Scientist: The target is the bacterial FAD assembly factor SdhE: MTGTTRSSAGLDARRRRILYRSWHRGTREMDLLMGRFADKLIADMSDEDVADFEQLIEVEDPDLFGWLASGIPAPEYDTPIFHRFRQFQMSGEGVPDL

The starting antibody Fv, with heavy (HC) and light (LC) chains each numbered sequentially, is: VH: EVQLQESGPSLVKPSQTLSLTCSVTGDSVTGQFWSWIRKFPGNKLEYMGYIIFGGLTAYHPSLKSRISITRDTSKNQYYLQLNSVTTEDTATYYCASGLSEVWGAGTTVTVSS VL: DIVLTQSPATLSVTPGDSVSLSCRASQSVSKYLHWYQQKSHESPRLLIKYTPEKLSGIPSRFSGSGSGTDFTLSINSVETEDFGMYFCQQSYGFVYTFGGGTKLEIK

Structure prediction before any mutation:
């Protein structure tokens, strides 16, 4: 089973909701990719980054996955937080095992 | 202009490991989907799996116990390893990139005693 | 995994006929359904990605439609170069799968 490895203590309600949704996308692989990123960074995001990330977590998994591979998201998702998300994944930190 | 080229043996004995190489030119193996797909006698296709950014892999469930897809960024290559082959693994093997917009020419592998 | 069922298995037509090839998914795949053509001794060729988006250079007589579980590839006025195998493939799930194929052949 997958799930957050961080406490939600000290997070405001918006960040707690985003953290929860990041881990509940519906597949093990996407939960790990998005959830691990959120675990590490949600507390330290600026309000602007939180708003952009909140939008990003609502993208359908196949589109998000394709944008991660290409590095070219739809224009409204071409944000610093998307590129940090991609960089995190390319480092291998969020990538699940077989 | 991405180009893909398969290489490896054309004949493998049952119970051995099939190892194939895909050489990539015109793009980096770290930046896209890199897939192995095979076509059986009888014109059926199977998406065997892929490797993508950060080393993420996904495999067809029927192959998951036997398959490995890896890459070598210094050589700009990625690889298929299929363990414990049987005659039912006889097929034409393709490498492909992206959402399979670009394909190699394919390499036919026969599994026979 | 997501099973794609293509029908018919074989479709025999005369050049100039218009045809429709069916692909049905065992669960919704949204728009993440793709179509390929494979002629004898050639690698597969992607025609449509994310139905109905055609790739550059694909003739206007090809079109894709559908979403969810039921998808159709239409060929208006089949030409002699169109004969061959047609496959659908989904990328909605993490594990990608192909349909069983439809052979388009000359009557």
């Amino acid at each position: 089973m997958t799930g957050t490895t961080r406490s939600s203590a000290g997070l405001d309600a918006r960040r707690r909701r985003i953290l929860y949704r990041s881990w509940h996308r519906g597949t093990r692989e996407m939960d790990l990719l998005m959830g691990r990123f959120a675990d590490k960074l949600i507390a330290d995001m600026s309000d602007e980054d939180v708003a952009d990330f909140e939008q990003l977590i609502e993208v359908e998994d196949p589109d998000l996955f394709g944008w991660l591979a290409s590095g070219i998201p739809a224009p409204e998702y071409d944000t610093p937080i998307f590129h940090r998300f991609r960089q995190f994944q390319m480092s291998g930190e969020g990538v699940p095992d077989l | 202009e991405v180009q893909l080229q398969e290489s490896g043996p054309s004949l493998v004995k049952p119970s051995q490991t099939l190892s194939l190489t895909c050489s990539v030119t015109g793009d980096s193996v770290t930046g896209q989907f890199w897939s192995w797909i095979r076509k059986f006698p009888g014109n059926k296709l199977e998406y065997m799996g892929y490797i993508i950014f950060g080393g993420l892999t996904a495999y067809h469930p029927s192959l998951k116990s036997r398959i490995s897809i890896t890459r070598d960024t210094s050589k700009n290559q990625y690889y298929l390893q299929l363990n414990s082959v049987t005659t039912e693994d006889t097929a034409t093997y393709y490498c492909a990139s992206g959402l399979s917009e670009v394909w190699g020419a394919g390499t036919t592998v026969t599994v026979s005693s | 995994d997501i099973v794609l069922t293509q029908s018919p298995a074989t479709l025999s037509v005369t050049p100039g006929d218009s045809v429709s090839l069916s692909c049905r998914a065992s669960q919704s795949v949204s728009k993440y359904l793709h179509w390929y053509q494979q002629k004898s001794h050639e690698s597969p060729r992607l025609l449509i990605k994310y139905t109905p988006e055609k790739l550059s250079g694909i003739p206007s007589r090809f079109s894709g439609s559908g979403s969810g579980t039921d998808f159709t590839l239409s060929i208006n006025s089949v030409e002699t170069e169109d004969f061959g195998m047609y496959f659908c493939q989904q990328s909605y799930g993490f594990v990608y799968t192909f349909g069983g194929g439809t052979k388009l052949e000359i009557k």

Colleague: All structures and outcomes here are computed predictions, untested by experiment.

Scientist: What does the first step, HC I52W + HC Y59K + LC Y32G, do?

Colleague: It ranks far lower, so the start remains our template. There, HC Ile52 rests against target Phe65, LC Tyr32 hydrogen-bonds to target Glu60 and Asp63, and HC Tyr59 has no stable contact. The variant cannot be placed reliably. Glycine removes those side-chain bonds and tryptophan may crowd the interface, but their effects cannot be separated.

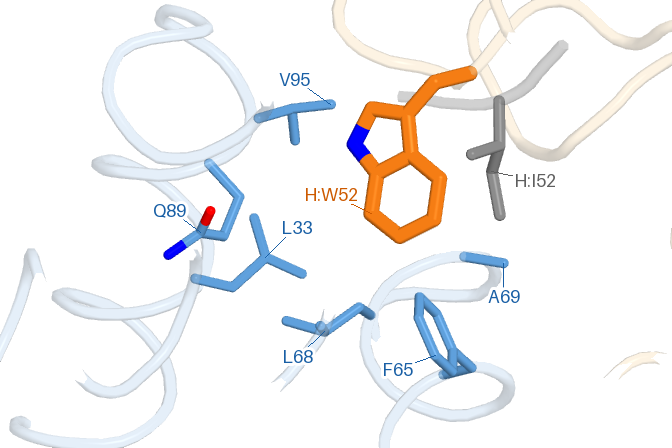
HC I52W is shown near target Leu33, Phe65 and Leu68, with the old side chain gray, the new one orange and target residues blue. In every panel, a dashed line is a polar contact in that particular model; a bond that most other predictions lack is treated as absent in the text.

Scientist: How about HC L56R + LC Y32F?

Colleague: The modelled interaction gets much weaker, with no dependable pose. HC Leu56 lies against target Phe65, Val95 and Pro96, a nonpolar patch that probably suits arginine poorly. Phenylalanine at LC 32 keeps the ring but lacks the hydroxyl for bonding to the target's acidic residues.

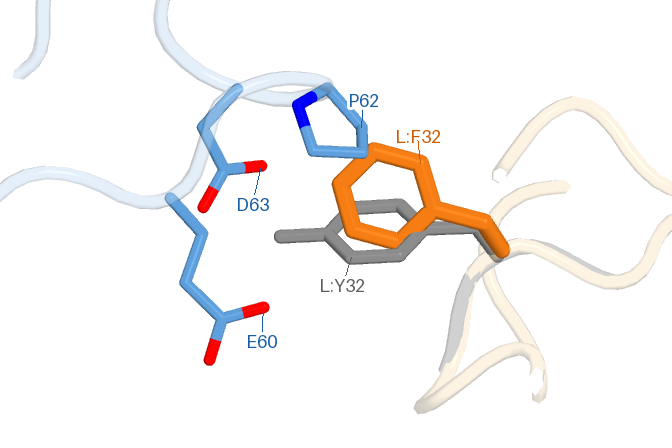
LC Y32F is overlaid on the template's pose beside target Glu60, Pro62 and Asp63.

Scientist: And HC Y59P + LC S91A + LC F94M?

Colleague: It ranks about level, and the template stays. LC Met94 keeps phenylalanine's contacts with target Glu29 and Phe65 and adds Thr27, so a flexible hydrophobic residue seems tolerable here. HC 59 still has no steady partner, and LC 91 only grazes target Pro62 either way.

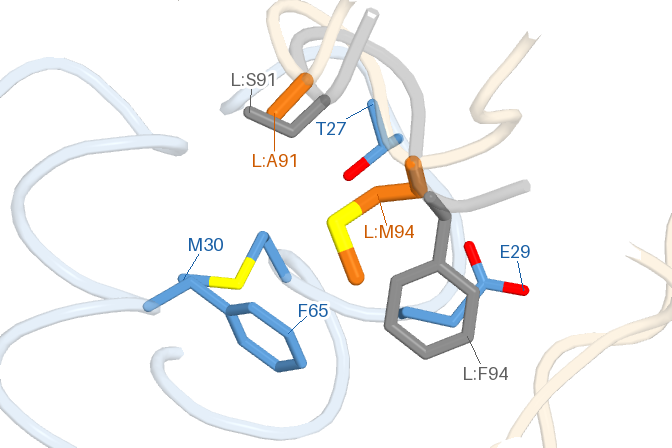
LC F94M + LC S91A appear with target Thr27, Glu29, Met30 and Phe65.

Scientist: What happens with HC G31K + HC Y50R + HC G54L?

Colleague: It is far inferior by the score, and its placement is uncertain. In the template, HC Tyr50 touches target Phe65, HC Gly31 skims target Ala69 and Arg86, and HC Gly54 skims the target around Gln89 and Gly92. Larger residues may not fit at the glycines, and arginine puts a charge where an aromatic contact was.

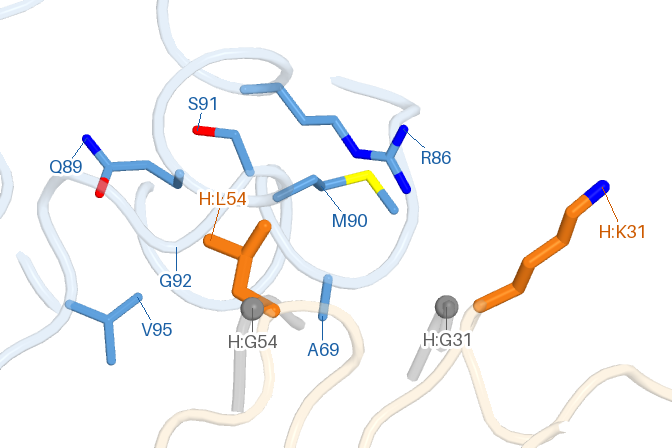
HC G54L + HC G31K are overlaid on the template's pose near target Ala69, Arg86, Gln89 and Gly92.

Scientist: Where does HC G54S + LC F94M land?

Colleague: Far lower in the ranking, with no trustworthy pose. Methionine at LC 94 is tolerated in the third step, so suspicion falls on the serine. HC Gly54 may leave little room beside target Gln89 and Met90, or adopt a backbone shape that favors glycine.

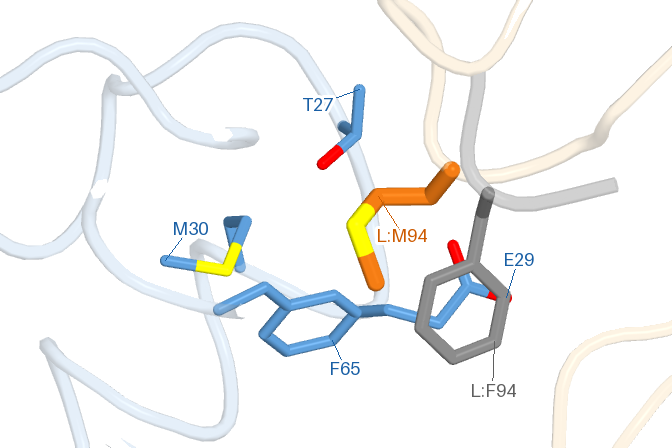
LC F94M is drawn among target Thr27, Glu29, Met30 and Phe65.

Scientist: What about HC T57S + LC F94G?

Colleague: The modelled interaction weakens sharply, and no clear pose emerges. HC Thr57 only brushes target Leu98, whereas LC Phe94 presses against target Glu29 and Phe65. Removing that whole ring is the likelier cause.

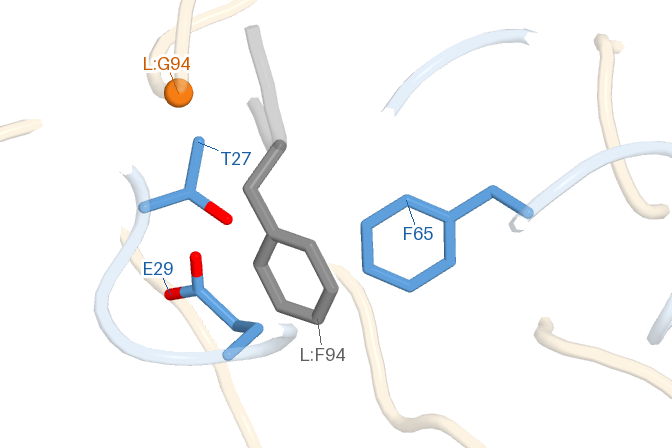
LC F94G is shown with target Thr27, Glu29 and Phe65.

Scientist: How does HC A58T + HC G98V fare?

Colleague: It ranks far higher and becomes the template. Neither original residue has a stable contact. Now HC Thr58 touches and hydrogen-bonds to target Glu29, while HC Val98 in CDR-H3 meets target Phe65. A hydroxyl suits a carboxylate and a branched hydrocarbon suits a ring, so both may contribute. The pose also shifts: HC Phe33 reaches target Leu68, HC Ile52 reaches target Leu33, and HC Phe53 trades target Leu68 and Ala69 for Arg86.

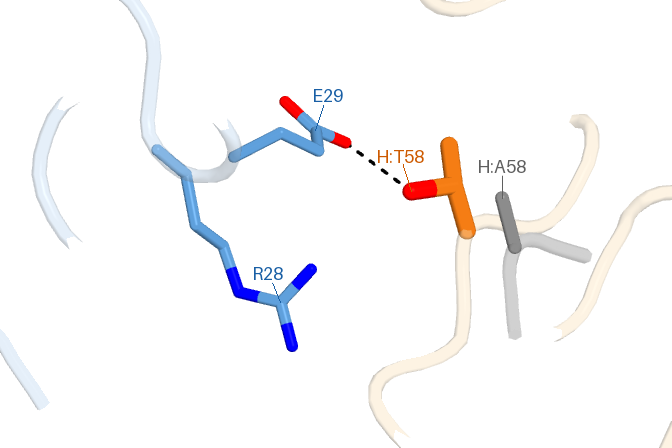
HC A58T is shown beside target Arg28 and Glu29.

Scientist: On that template, what does HC F33L + LC K31L do?

Colleague: The modelled interaction gets weaker. The smaller HC Leu33 keeps target Phe65 and Ala69 but no longer reaches Leu68. At LC 31, leucine gives up lysine's salt bridge to target Asp63 and finds no replacement. Either loss could matter.

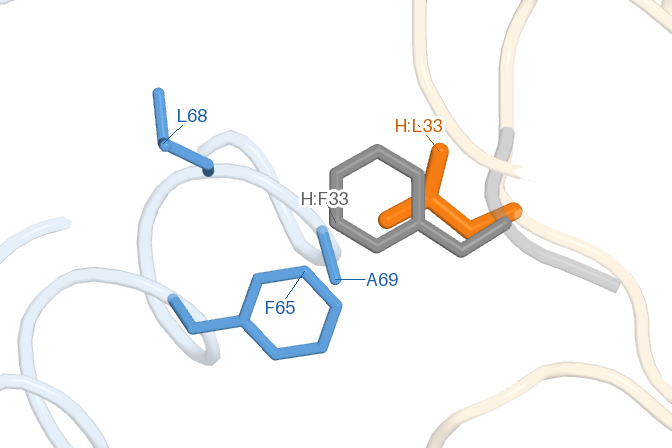
HC F33L appears with target Phe65, Leu68 and Ala69.

Scientist: And HC I52T + HC L56P?

Colleague: By the score, it is much inferior. HC Thr52 holds target Phe65 but loses Leu33, and HC 56 moves from target Glu29 and Leu32 to Val95 and Pro96. Hydrogen bonds also vanish between the HC Thr57 backbone and target Arg28, and between HC Thr58 and target Glu29. Proline's rigid backbone may be displacing this stretch of CDR-H2.

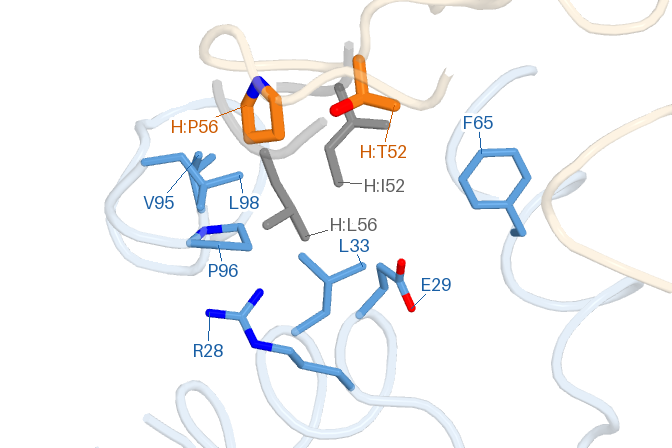
HC L56P + HC I52T are drawn with target Arg28, Glu29, Leu33, Phe65, Val95 and Pro96.

Scientist: What comes of HC F53Y + LC F94Y?

Colleague: It ranks lower. HC Tyr53 keeps the old packing and adds hydrogen bonds to target Arg86 and the target Leu68 backbone. But where LC Phe94 touches target Thr27, Glu29, Met30, Asp61 and Phe65, tyrosine retains only Glu29. Its hydroxyl may fit that site poorly, outweighing the new bonds.

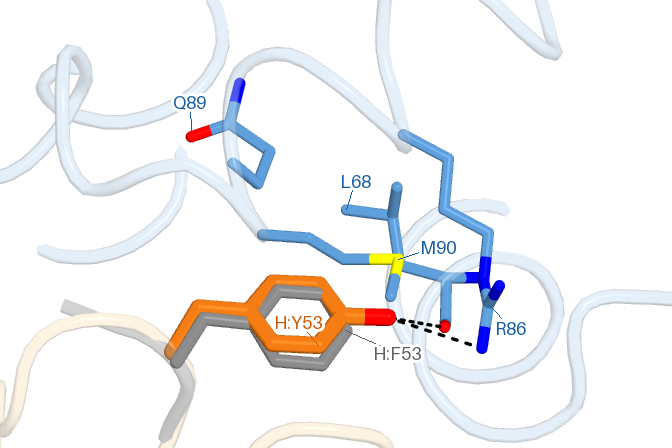
HC F53Y is shown among target Leu68, Arg86, Gln89 and Met90.

Scientist: How about HC I52H + HC F53M?

Colleague: That pair is inferior by the score. HC Met53 preserves the contacts with target Arg86, Gln89 and Met90, while HC His52 leaves target Leu33 and Phe65 for Glu29. Losing that nonpolar packing is the more plausible cost.

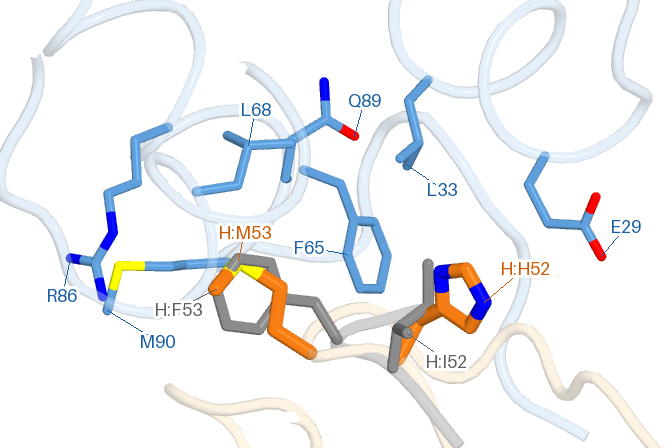
HC F53M + HC I52H appear with target Glu29, Leu33, Phe65, Arg86, Gln89 and Met90.

Scientist: What does HC I52L + HC T57I + LC F94I give?

Colleague: A much weaker modelled interaction. HC Leu52 still meets target Leu33 and Phe65, but LC Ile94 keeps only target Glu29 from the ring's broad footprint. HC 57 loses its backbone bond to target Arg28, and HC Thr58 parts from target Glu29. Shape seems to matter beyond hydrophobicity.

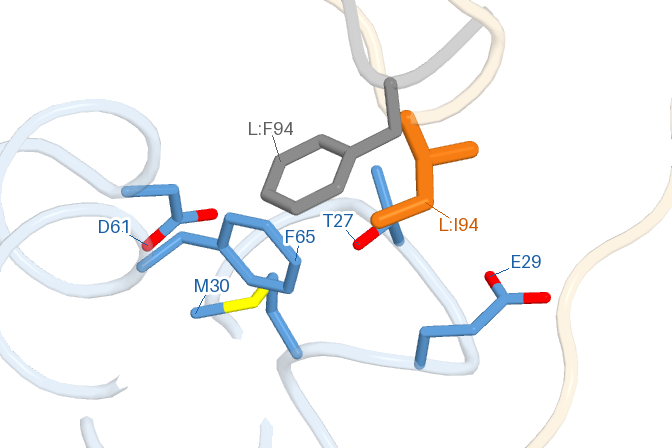
LC F94I is drawn with target Thr27, Glu29, Met30, Asp61 and Phe65.

Scientist: And HC F33K + HC Y50V?

Colleague: It ranks much lower, and the binder has no convincing placement. Both original rings lean on target Phe65, with HC Phe33 also covering target Leu68 and Ala69. Lysine would probably bury a charge there, and valine may be too short to replace tyrosine.

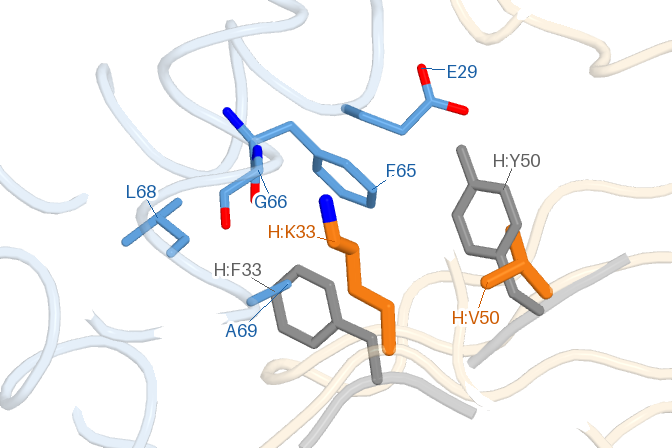
HC F33K + HC Y50V are overlaid on the template's pose near target Glu29, Phe65, Leu68 and Ala69.

Scientist: How does HC Y50H + LC S91D + LC F94I compare?

Colleague: The modelled interaction is weaker. HC His50 keeps target Phe65 and gains a hydrogen bond to target Glu29, while LC 91 still just brushes target Pro62. However, LC Ile94 holds none of phenylalanine's contacts, and the bond between HC Thr57 and target Arg28 disappears. Those losses apparently exceed the gains.

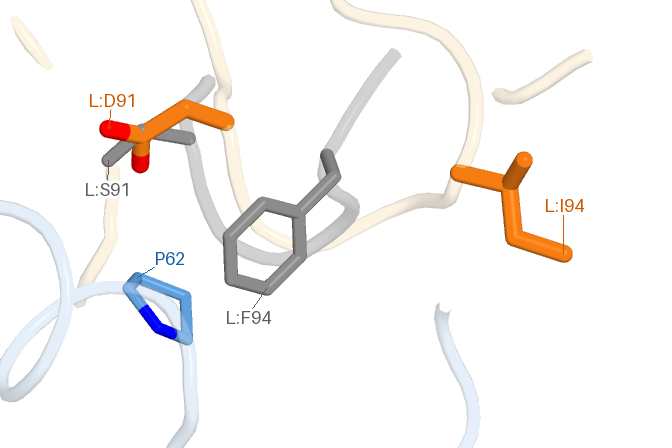
LC F94I + LC S91D are shown with target Pro62, with the old binder overlaid on the new pose.

Scientist: What happens with HC F33W + HC F53N + HC G55D?

Colleague: It is superior by the score and becomes the template. HC Trp33 keeps target Phe65, Leu68 and Ala69, and its larger ring extends to target Leu33, Gln89 and Met90. That may compensate for HC Asn53, which only skims the surface after giving up phenylalanine's packing. HC Asp55 forms a salt bridge with target Arg36, where glycine had no steady contact. No single mutation can take the credit.

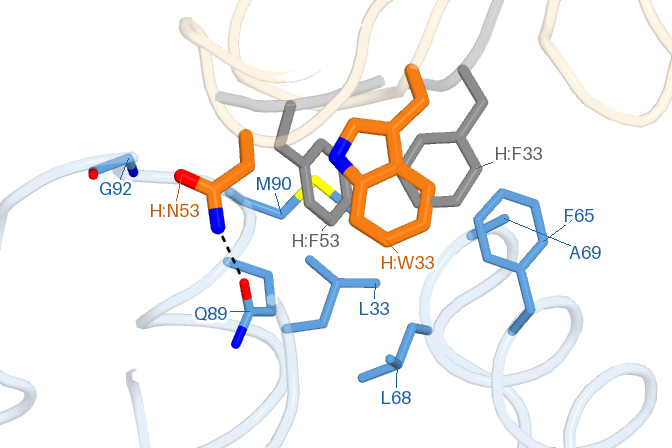
HC F33W + HC F53N appear with target Leu33, Phe65, Leu68, Ala69, Gln89 and Met90.

Scientist: Which design is best overall?

Colleague: The one carrying HC F33W + HC F53N + HC G55D + HC A58T + HC G98V, which ranks far higher than the start: VH: EVQLQESGPSLVKPSQTLSLTCSVTGDSVTGQWWSWIRKFPGNKLEYMGYIINGDLTTYHPSLKSRISITRDTSKNQYYLQLNSVTTEDTATYYCASVLSEVWGAGTTVTVSS VL: DIVLTQSPATLSVTPGDSVSLSCRASQSVSKYLHWYQQKSHESPRLLIKYTPEKLSGIPSRFSGSGSGTDFTLSINSVETEDFGMYFCQQSYGFVYTFGGGTKLEIK

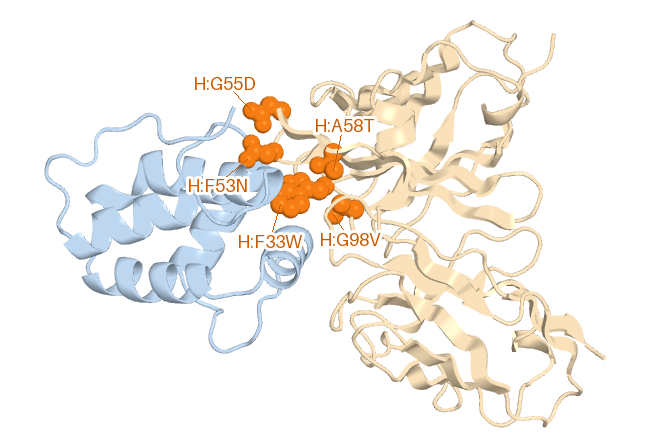
The final complex shows the target in pale blue and the binder in pale orange, with side chains that differ from the start as orange spheres.

Scientist: So what does this target want from a binder?

Colleague: The predictions favor a hydrophobic enclosure around target Phe65, built from aromatic rings at HC 33, HC 50 and LC 94 and branched nonpolar side chains at HC 52 and HC 98. HC Leu56 extends the packing to target Leu32 and Leu33, and HC Leu99 to target Gly66 and Ala69.

Around that core they favor matched polar partners: HC Thr58 for target Glu29, HC Asp55 for target Arg36, the HC Thr57 backbone for target Arg28, and LC Lys31 and LC Tyr32 for target Asp63.

They argue against positive charges at HC 33, 50 or 56, polar or very bulky residues at HC 52, proline at HC 56, and replacing HC Gly54. At LC 94, phenylalanine looks safest, with methionine tolerated in one early combination. Since every step combines mutations, these preferences for individual positions remain inferences.